# Mutating an antibody Fv against molybdenum cofactor biosynthesis protein B

The starting design is an antibody Fv that lays its CDR-H3 along a strand of molybdenum cofactor biosynthesis protein B from Pseudomonadota. Every structure and every effect on binding here is computed, not measured.

Target: MAIDESRQFKPINIALLTVSDTRGPDEDTSGDLLAARIEAAGHKLADRAILRDDADLITAKLNEWIENPDVDAVISTGGPG

Starting design: VH: QVQLVQSGAEVKKPGSSVKVSCKASGGSISDNRVSWVRQAPGQGLEWMGWILGKDGKTNYAQKFQGRVIITADESSNTAYMELNSLKSEDTAVYYCAKKGLPVIPLPEIILLLKTEIWGQGTMVTVSS VL: DIVLTQTPLSLPVSLGDQASISCRSSQSLVDSNGYNHLHWYLQKPGQSPKLLIYKAYIQASGVPDRFSGSGSGTDFTLKISRVEAEDLGVYFCSQEDKDSRWTFGAGTKLELK

Co-folded model of the target and the binder:
Amino acid sequence: MAIDESRQFKPINIALLTVSDTRGPDEDTSGDLLAARIEAAGHKLADRAILRDDADLITAKLNEWIENPDVDAVISTGGPG
Amino acid sequence: QVQLVQSGAEVKKPGSSVKVSCKASGGSISDNRVSWVRQAPGQGLEWMGWILGKDGKTNYAQKFQGRVIITADESSNTAYMELNSLKSEDTAVYYCAKKGLPVIPLPEIILLLKTEIWGQGTMVTVSS
Amino acid sequence: DIVLTQTPLSLPVSLGDQASISCRSSQSLVDSNGYNHLHWYLQKPGQSPKLLIYKAYIQASGVPDRFSGSGSGTDFTLKISRVEAEDLGVYFCSQEDKDSRWTFGAGTKLELK
Repeated sequence: MAIDESRQFKPINIALLTVSDTRGPDEDTSGDLLAARIEAAGHKLADRAILRDDADLITAKLNEWIENPDVDAVISTGGPG
Repeated sequence: QVQLVQSGAEVKKPGSSVKVSCKASGGSISDNRVSWVRQAPGQGLEWMGWILGKDGKTNYAQKFQGRVIITADESSNTAYMELNSLKSEDTAVYYCAKKGLPVIPLPEIILLLKTEIWGQGTMVTVSS
Repeated sequence: DIVLTQTPLSLPVSLGDQASISCRSSQSLVDSNGYNHLHWYLQKPGQSPKLLIYKAYIQASGVPDRFSGSGSGTDFTLKISRVEAEDLGVYFCSQEDKDSRWTFGAGTKLELK
């Protein structure tokens, strides 16, 4: 079976959002794992944020990323903390 | 997800003005840019300008500079495009558009991919 | 002023064919970070344009895998691996510059033979 080598991997720029009321950067194990998986898959981690579960803060950050041409997608992790 | 609903079709005389509305639901009109694009019958797409509603900053295509005014009203969640000194060549469908981050349902994570949301279009006919 | 030139302007196909549409820019569309700000849209009759491909190769949400984009700098291609009836319509390329100003190509009509 011939492998189709015409399809090239094309990295995208991903922002990572952790939603947690209690964790800071030093305690974000789930975010650390996802960041490593993003880079292992060959994508770029364009930005990373940890925000409490506050709709206004989350909305403001998502709108910042909407307007940032260096961000193509957002992955969110986290839960009740 | 943001949805954009535009005002109804209009028939205008040369020399008059038109003001097309673009109302957002499921999100804020002001939180990121609203862009305006028109399309004359049987023709391609032509960018007119944008507004960033939070600070009122606008950017207009050279062709429309001096004739177009784009505004946003946060209290009604509506953007507007006003085109003055209408000519028959301004007969077109006028669209508003915004970028968005819709949720992609996946097991175990929340993924959001950038996309664009367009209004349904507003036909403006300029005739004597 | 950036000019986008699409070829062909009309592309007759049979369902199941591969289709390929070209967009050439008068200036390089690569930004200072290496990204190509070239986008592809489909407009079906009576509908607003729908974003298909973002930044030359990124499929927009809900866009089938049969759509792919490629190219860099000034020369870009949209490919449809197997045309379906729902793919018929007019395809536009566009560019977005650093000030979020847009320019569109003239369009390519994908239609049945």

Numbering is sequential along each chain. VH I110, L112 and K114 pair backbone to backbone with target S76, V74 and D72. CDR-H1 and VH L101 meet the target helix around I66, while VL covers target K10 to N13 and the loop around D70.

## VL N to Y at position 33, VL Y to E at position 57

Under these mutations, predicted affinity drops sharply. Originally, VL N33 hydrogen-bonds to target D70, and VL Y57 rests against target K10 and P11, bonding to the latter's backbone. The mutant cannot be placed reliably, so the starting design remains the current lead.

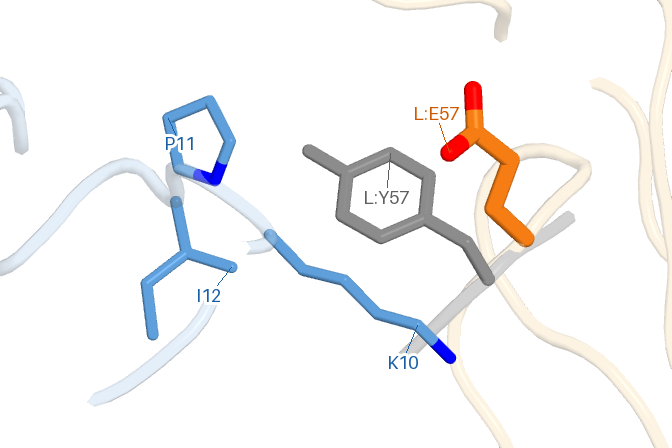
VL Y to E at position 57 beside target K10, P11 and I12, with the old side chain gray, the new one orange and the target blue. Only one of the repeated predictions is pictured each time, with dashes for its possible hydrogen bonds; the text counts only contacts that most of the models share.

## VH N to F at position 32, VH L to S at position 101

After these changes, the binder is expected to lose affinity. VH N32 lies against target I66 and E67, and VH L101 covers target L62, I66 and V74. Serine probably suits that greasy patch poorly, though no dependable pose confirms it.

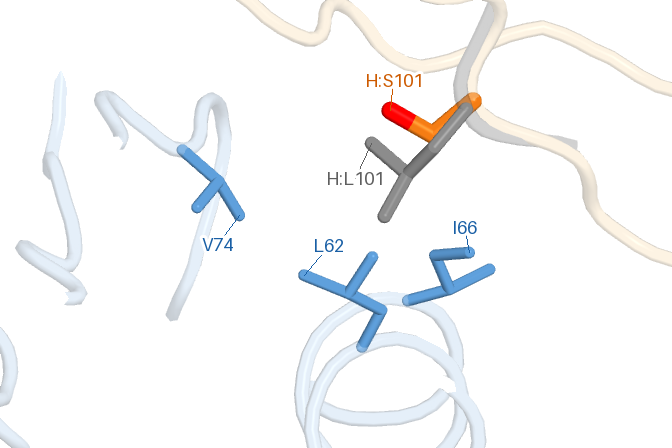
VH L to S at position 101 beside target L62, I66 and V74.

## VH R to K at position 33, VH L to P at position 112

This mutant is predicted to bind far less strongly than the current lead. Lysine could preserve VH R33's salt bridge to target E67, but proline lacks the backbone NH for pairing with target V74. Broken pairing is plausible, although the mutant's placement is uncertain.

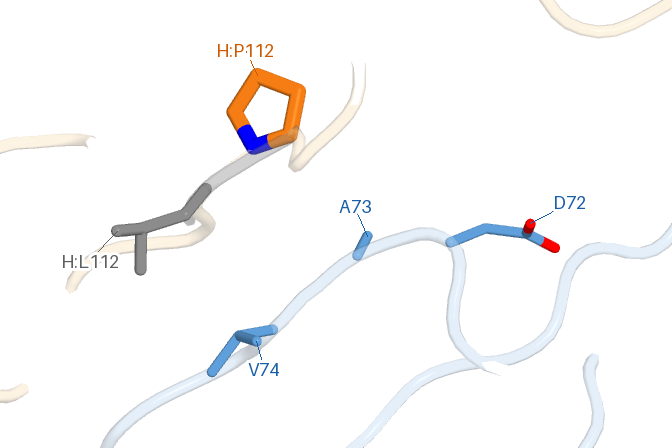
VH L to P at position 112 beside target D72, A73 and V74.

## VH D to T at position 31, VH L to N at position 52

This pair yields a weaker modelled grip. VH T31 still touches target N63 but loses aspartate's hydrogen bond, and VH N52 gives up a faint contact with target E67. Packing of VH R33 against target E67 and VH L101 against target V74 also disappears, so the cost may be partly indirect.

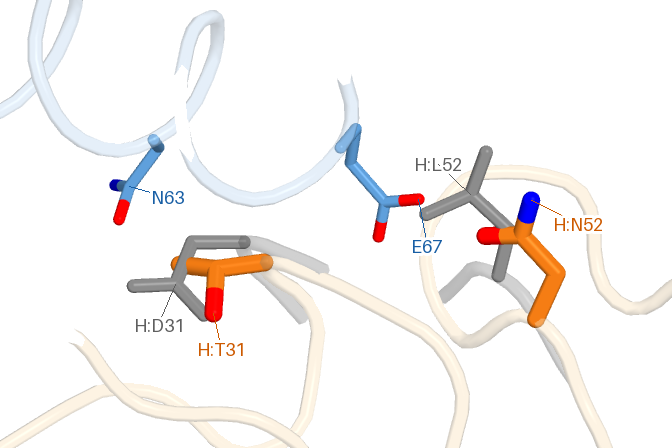
VH D to T at position 31 and L to N at position 52, with target N63 and E67.

## VH R to N at position 33, VH K to L at position 114

With these substitutions, computed affinity falls steeply. VH K114 hydrogen-bonds to the backbone of target W65, I66, N68 and V71, at a helix end where positive charge is generally welcome. Leucine's side chain cannot do that, nor can asparagine replace VH R33's salt bridge. Either loss could matter, and no trustworthy pose emerges.

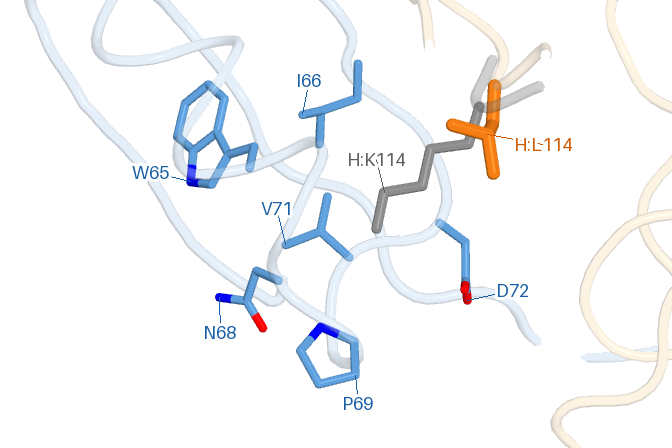
VH K to L at position 114 beside target W65, I66, N68 and V71.

## VH D to G at position 31, VH L to G at position 111

After both mutations, expected affinity is about level with the current lead, which stays. VH G31 only brushes target N63, and VH L111 has little target contact to lose. Neither side chain seems essential.

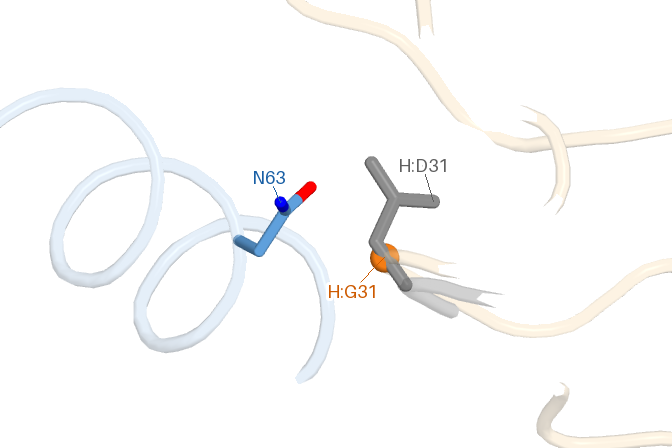
VH D to G at position 31 beside target N63.

## VH L to R at position 101, VL Y to Q at position 57

The mutant is predicted to bind much more weakly. Arginine would bring charge to the hydrophobic target patch around I66, while glutamine removes the ring lying against target K10 and P11. Without a reliable pose, both explanations are tentative.

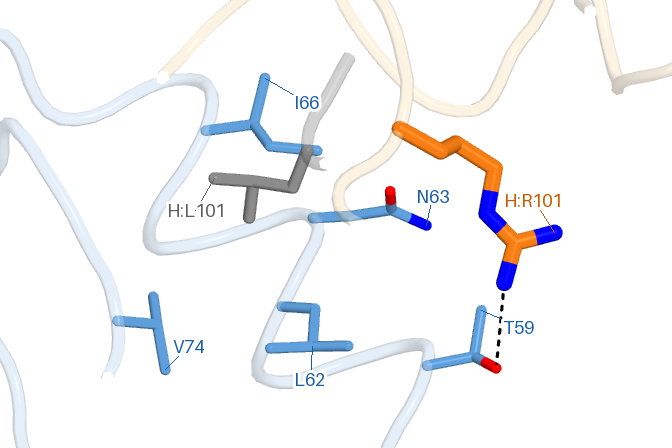
VH L to R at position 101 beside target L62, I66 and V74.

## VH D to Y at position 31, VL Y to R at position 35

These mutations give a firmer predicted grip, and both carry forward. VH Y31 rests against target N63 without the old hydrogen bond. VL R35 still touches target N13, trading its hydrogen bond there for a salt bridge to target D72. That charge pairing may help, although VL K55 loses its own bridge to D72, and VH N32 and L101 lose some packing.

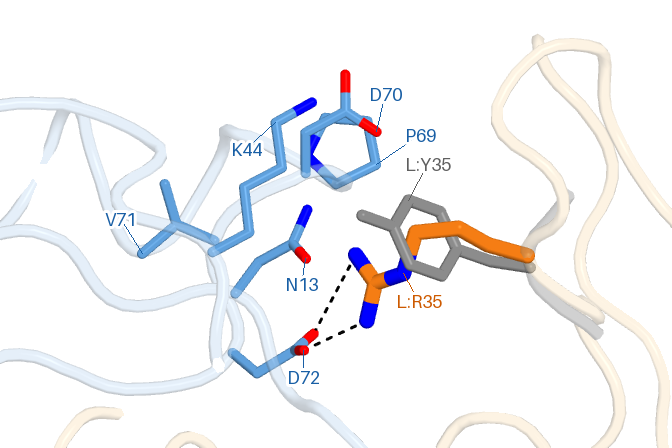
VL Y to R at position 35 beside target N13, P69 and D72.

## VH L to F at position 101, VH L to Y at position 112

Under this pair, computed affinity goes up, making it the current lead. VH F101 keeps target I66 and V74 and adds W65 and A73. VH Y112 retains its backbone pairing and reaches target L62. The larger rings probably fill the hydrophobic surface between helix and strand better, but neither can be credited alone.

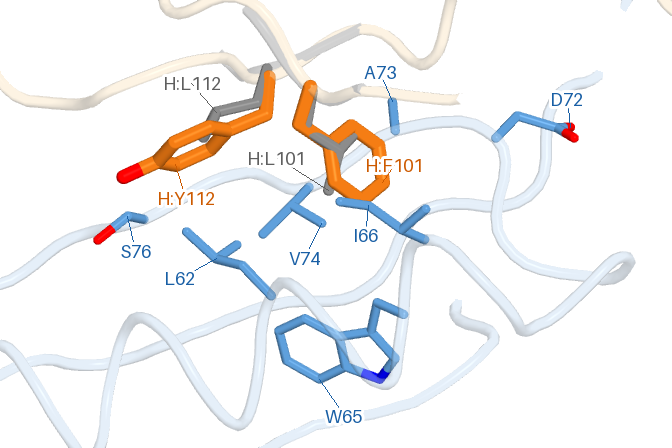
VH L to F at position 101 and L to Y at position 112, with target L62, W65, I66 and V74.

## VH I to F at position 109, VL Y to D at position 57

After these substitutions, the binder shows a large predicted loss. VH F109 extends beyond target I75 to M1 and T77, while VL D57 keeps target K10 but loses P11. Removing the VL ring may outweigh the added packing, though phenylalanine could also be responsible.

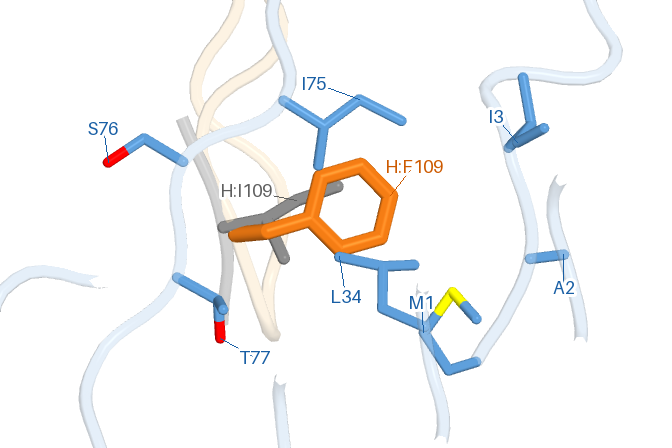
VH I to F at position 109 beside target M1, I75 and T77.

## VH N to R at position 32, VH I to T at position 109

Modelled binding is far weaker for this mutant. In the current lead, VH N32 nestles against target N63, I66 and E67. Arginine still reaches N63 and I66 but loses E67, perhaps because it is too long. VH T109 keeps target I75 with less hydrophobic surface, and VH K114 loses its bond to target W65.

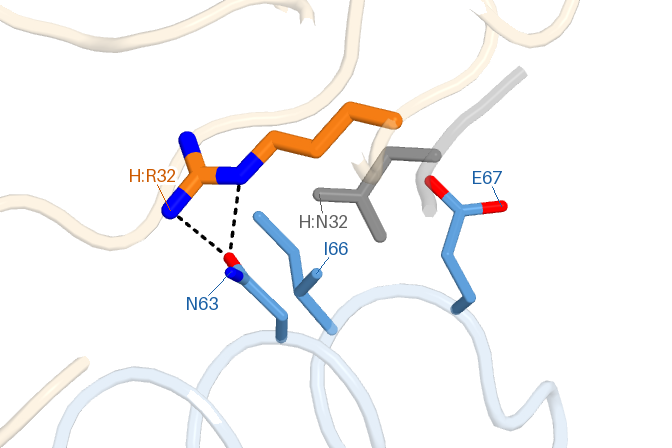
VH N to R at position 32 beside target N63, I66 and E67.

## VH F to S at position 101, VL Y to T at position 57

This combination yields a much looser predicted grip. VH S101 merely grazes target N63 and I66, VL T57 hardly reaches target K10, and the binder shifts. Small polar side chains apparently cannot replace the packing of these rings.

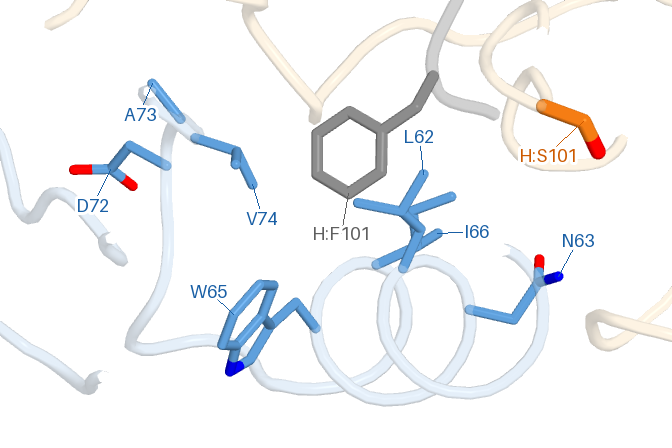
VH F to S at position 101 beside target W65, I66, A73 and V74.

## VH P to D at position 102, VH I to T at position 110

With these changes, predicted affinity rises, and both join the current lead. VH position 102 has no stable target contact before or after, and VH T110 keeps the backbone bond to target S76. VH F101 trades target A73 for L62, but the contacts do not clearly explain the gain.

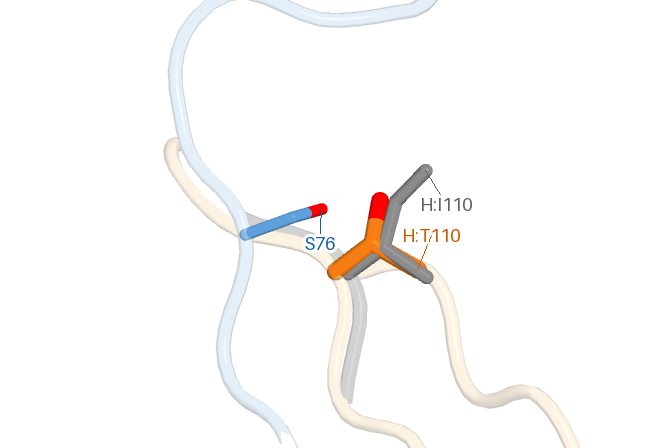
VH I to T at position 110 beside target S76.

## VL Y to W at position 54, VL Y to W at position 57

After both swaps, expected affinity roughly matches the current lead, so neither is kept. VL framework position 54 stays marginal, near target D72. VL W57 keeps target K10 but loses P11, suggesting that an aromatic ring matters more than tyrosine's hydrogen bond.

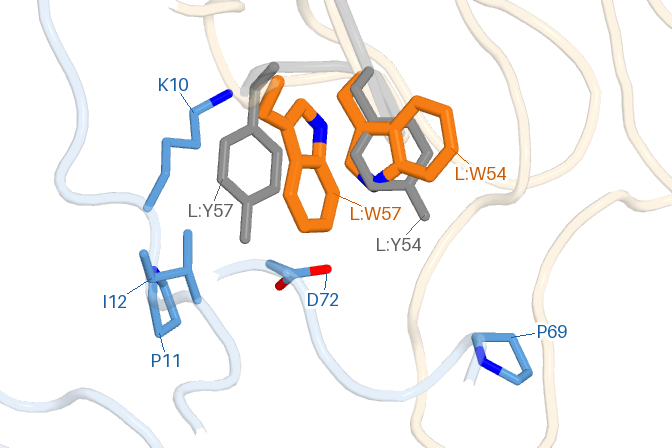
VL Y to W at positions 54 and 57, with target K10, P11, P69 and D72.

## VH E to G at position 108, VH Y to M at position 112

This mutant is predicted to bind about as strongly as the current lead, which is retained. VH G108 turns a glancing contact into a backbone hydrogen bond with target T77. VH M112 reproduces tyrosine's contacts with target L62 and V74, so a ring seems optional here.

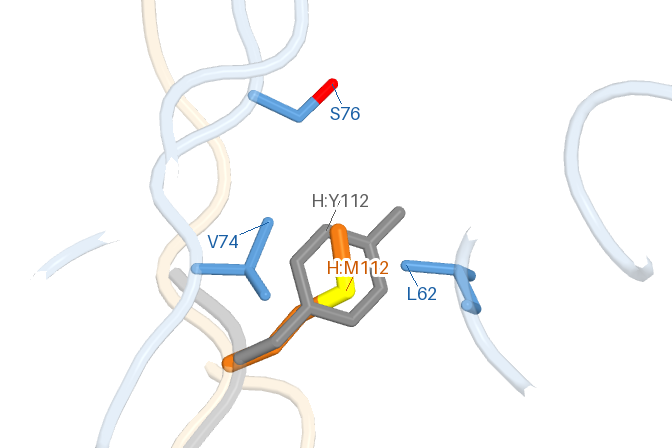
VH Y to M at position 112 beside target L62, V74 and S76.

## The final design and what the target wants

The best design carries VH Y31, F101, D102, T110 and Y112 with VL R35. It is predicted to bind far better than the start, with a confidently modelled interface.

Final design: VH: QVQLVQSGAEVKKPGSSVKVSCKASGGSISYNRVSWVRQAPGQGLEWMGWILGKDGKTNYAQKFQGRVIITADESSNTAYMELNSLKSEDTAVYYCAKKGFDVIPLPEITLYLKTEIWGQGTMVTVSS VL: DIVLTQTPLSLPVSLGDQASISCRSSQSLVDSNGRNHLHWYLQKPGQSPKLLIYKAYIQASGVPDRFSGSGSGTDFTLKISRVEAEDLGVYFCSQEDKDSRWTFGAGTKLELK

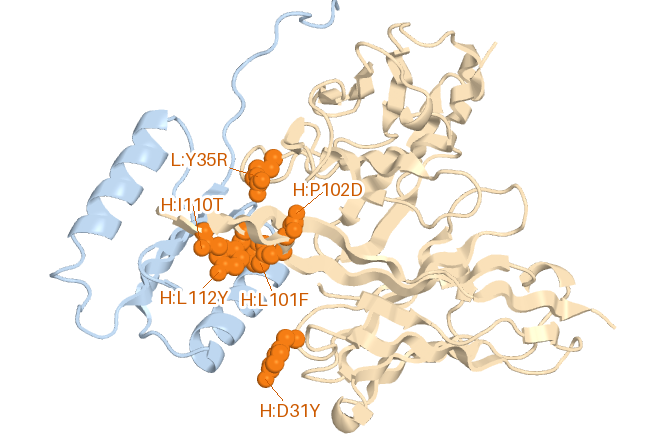
The final complex, with the target pale blue, the binder pale orange and side chains that differ from the start as orange spheres.

The predictions favor a CDR-H3 whose backbone pairs with the target strand through VH positions 110, 112 and 114. Around that, they favor bulky hydrophobic side chains at VH 101 and 112, lysine at VH 114, and VH N32 and R33 against the helix. On VL, they favor an aromatic residue at 57 and probably arginine at 35, facing target D72. VH 31, 108 and 111 appear tolerant.

They disfavor proline in the paired strand, small polar or charged residues at VH 101, and polar replacements that remove the ring at VL 57. Because the mutations come in pairs, each single-position preference remains an inference.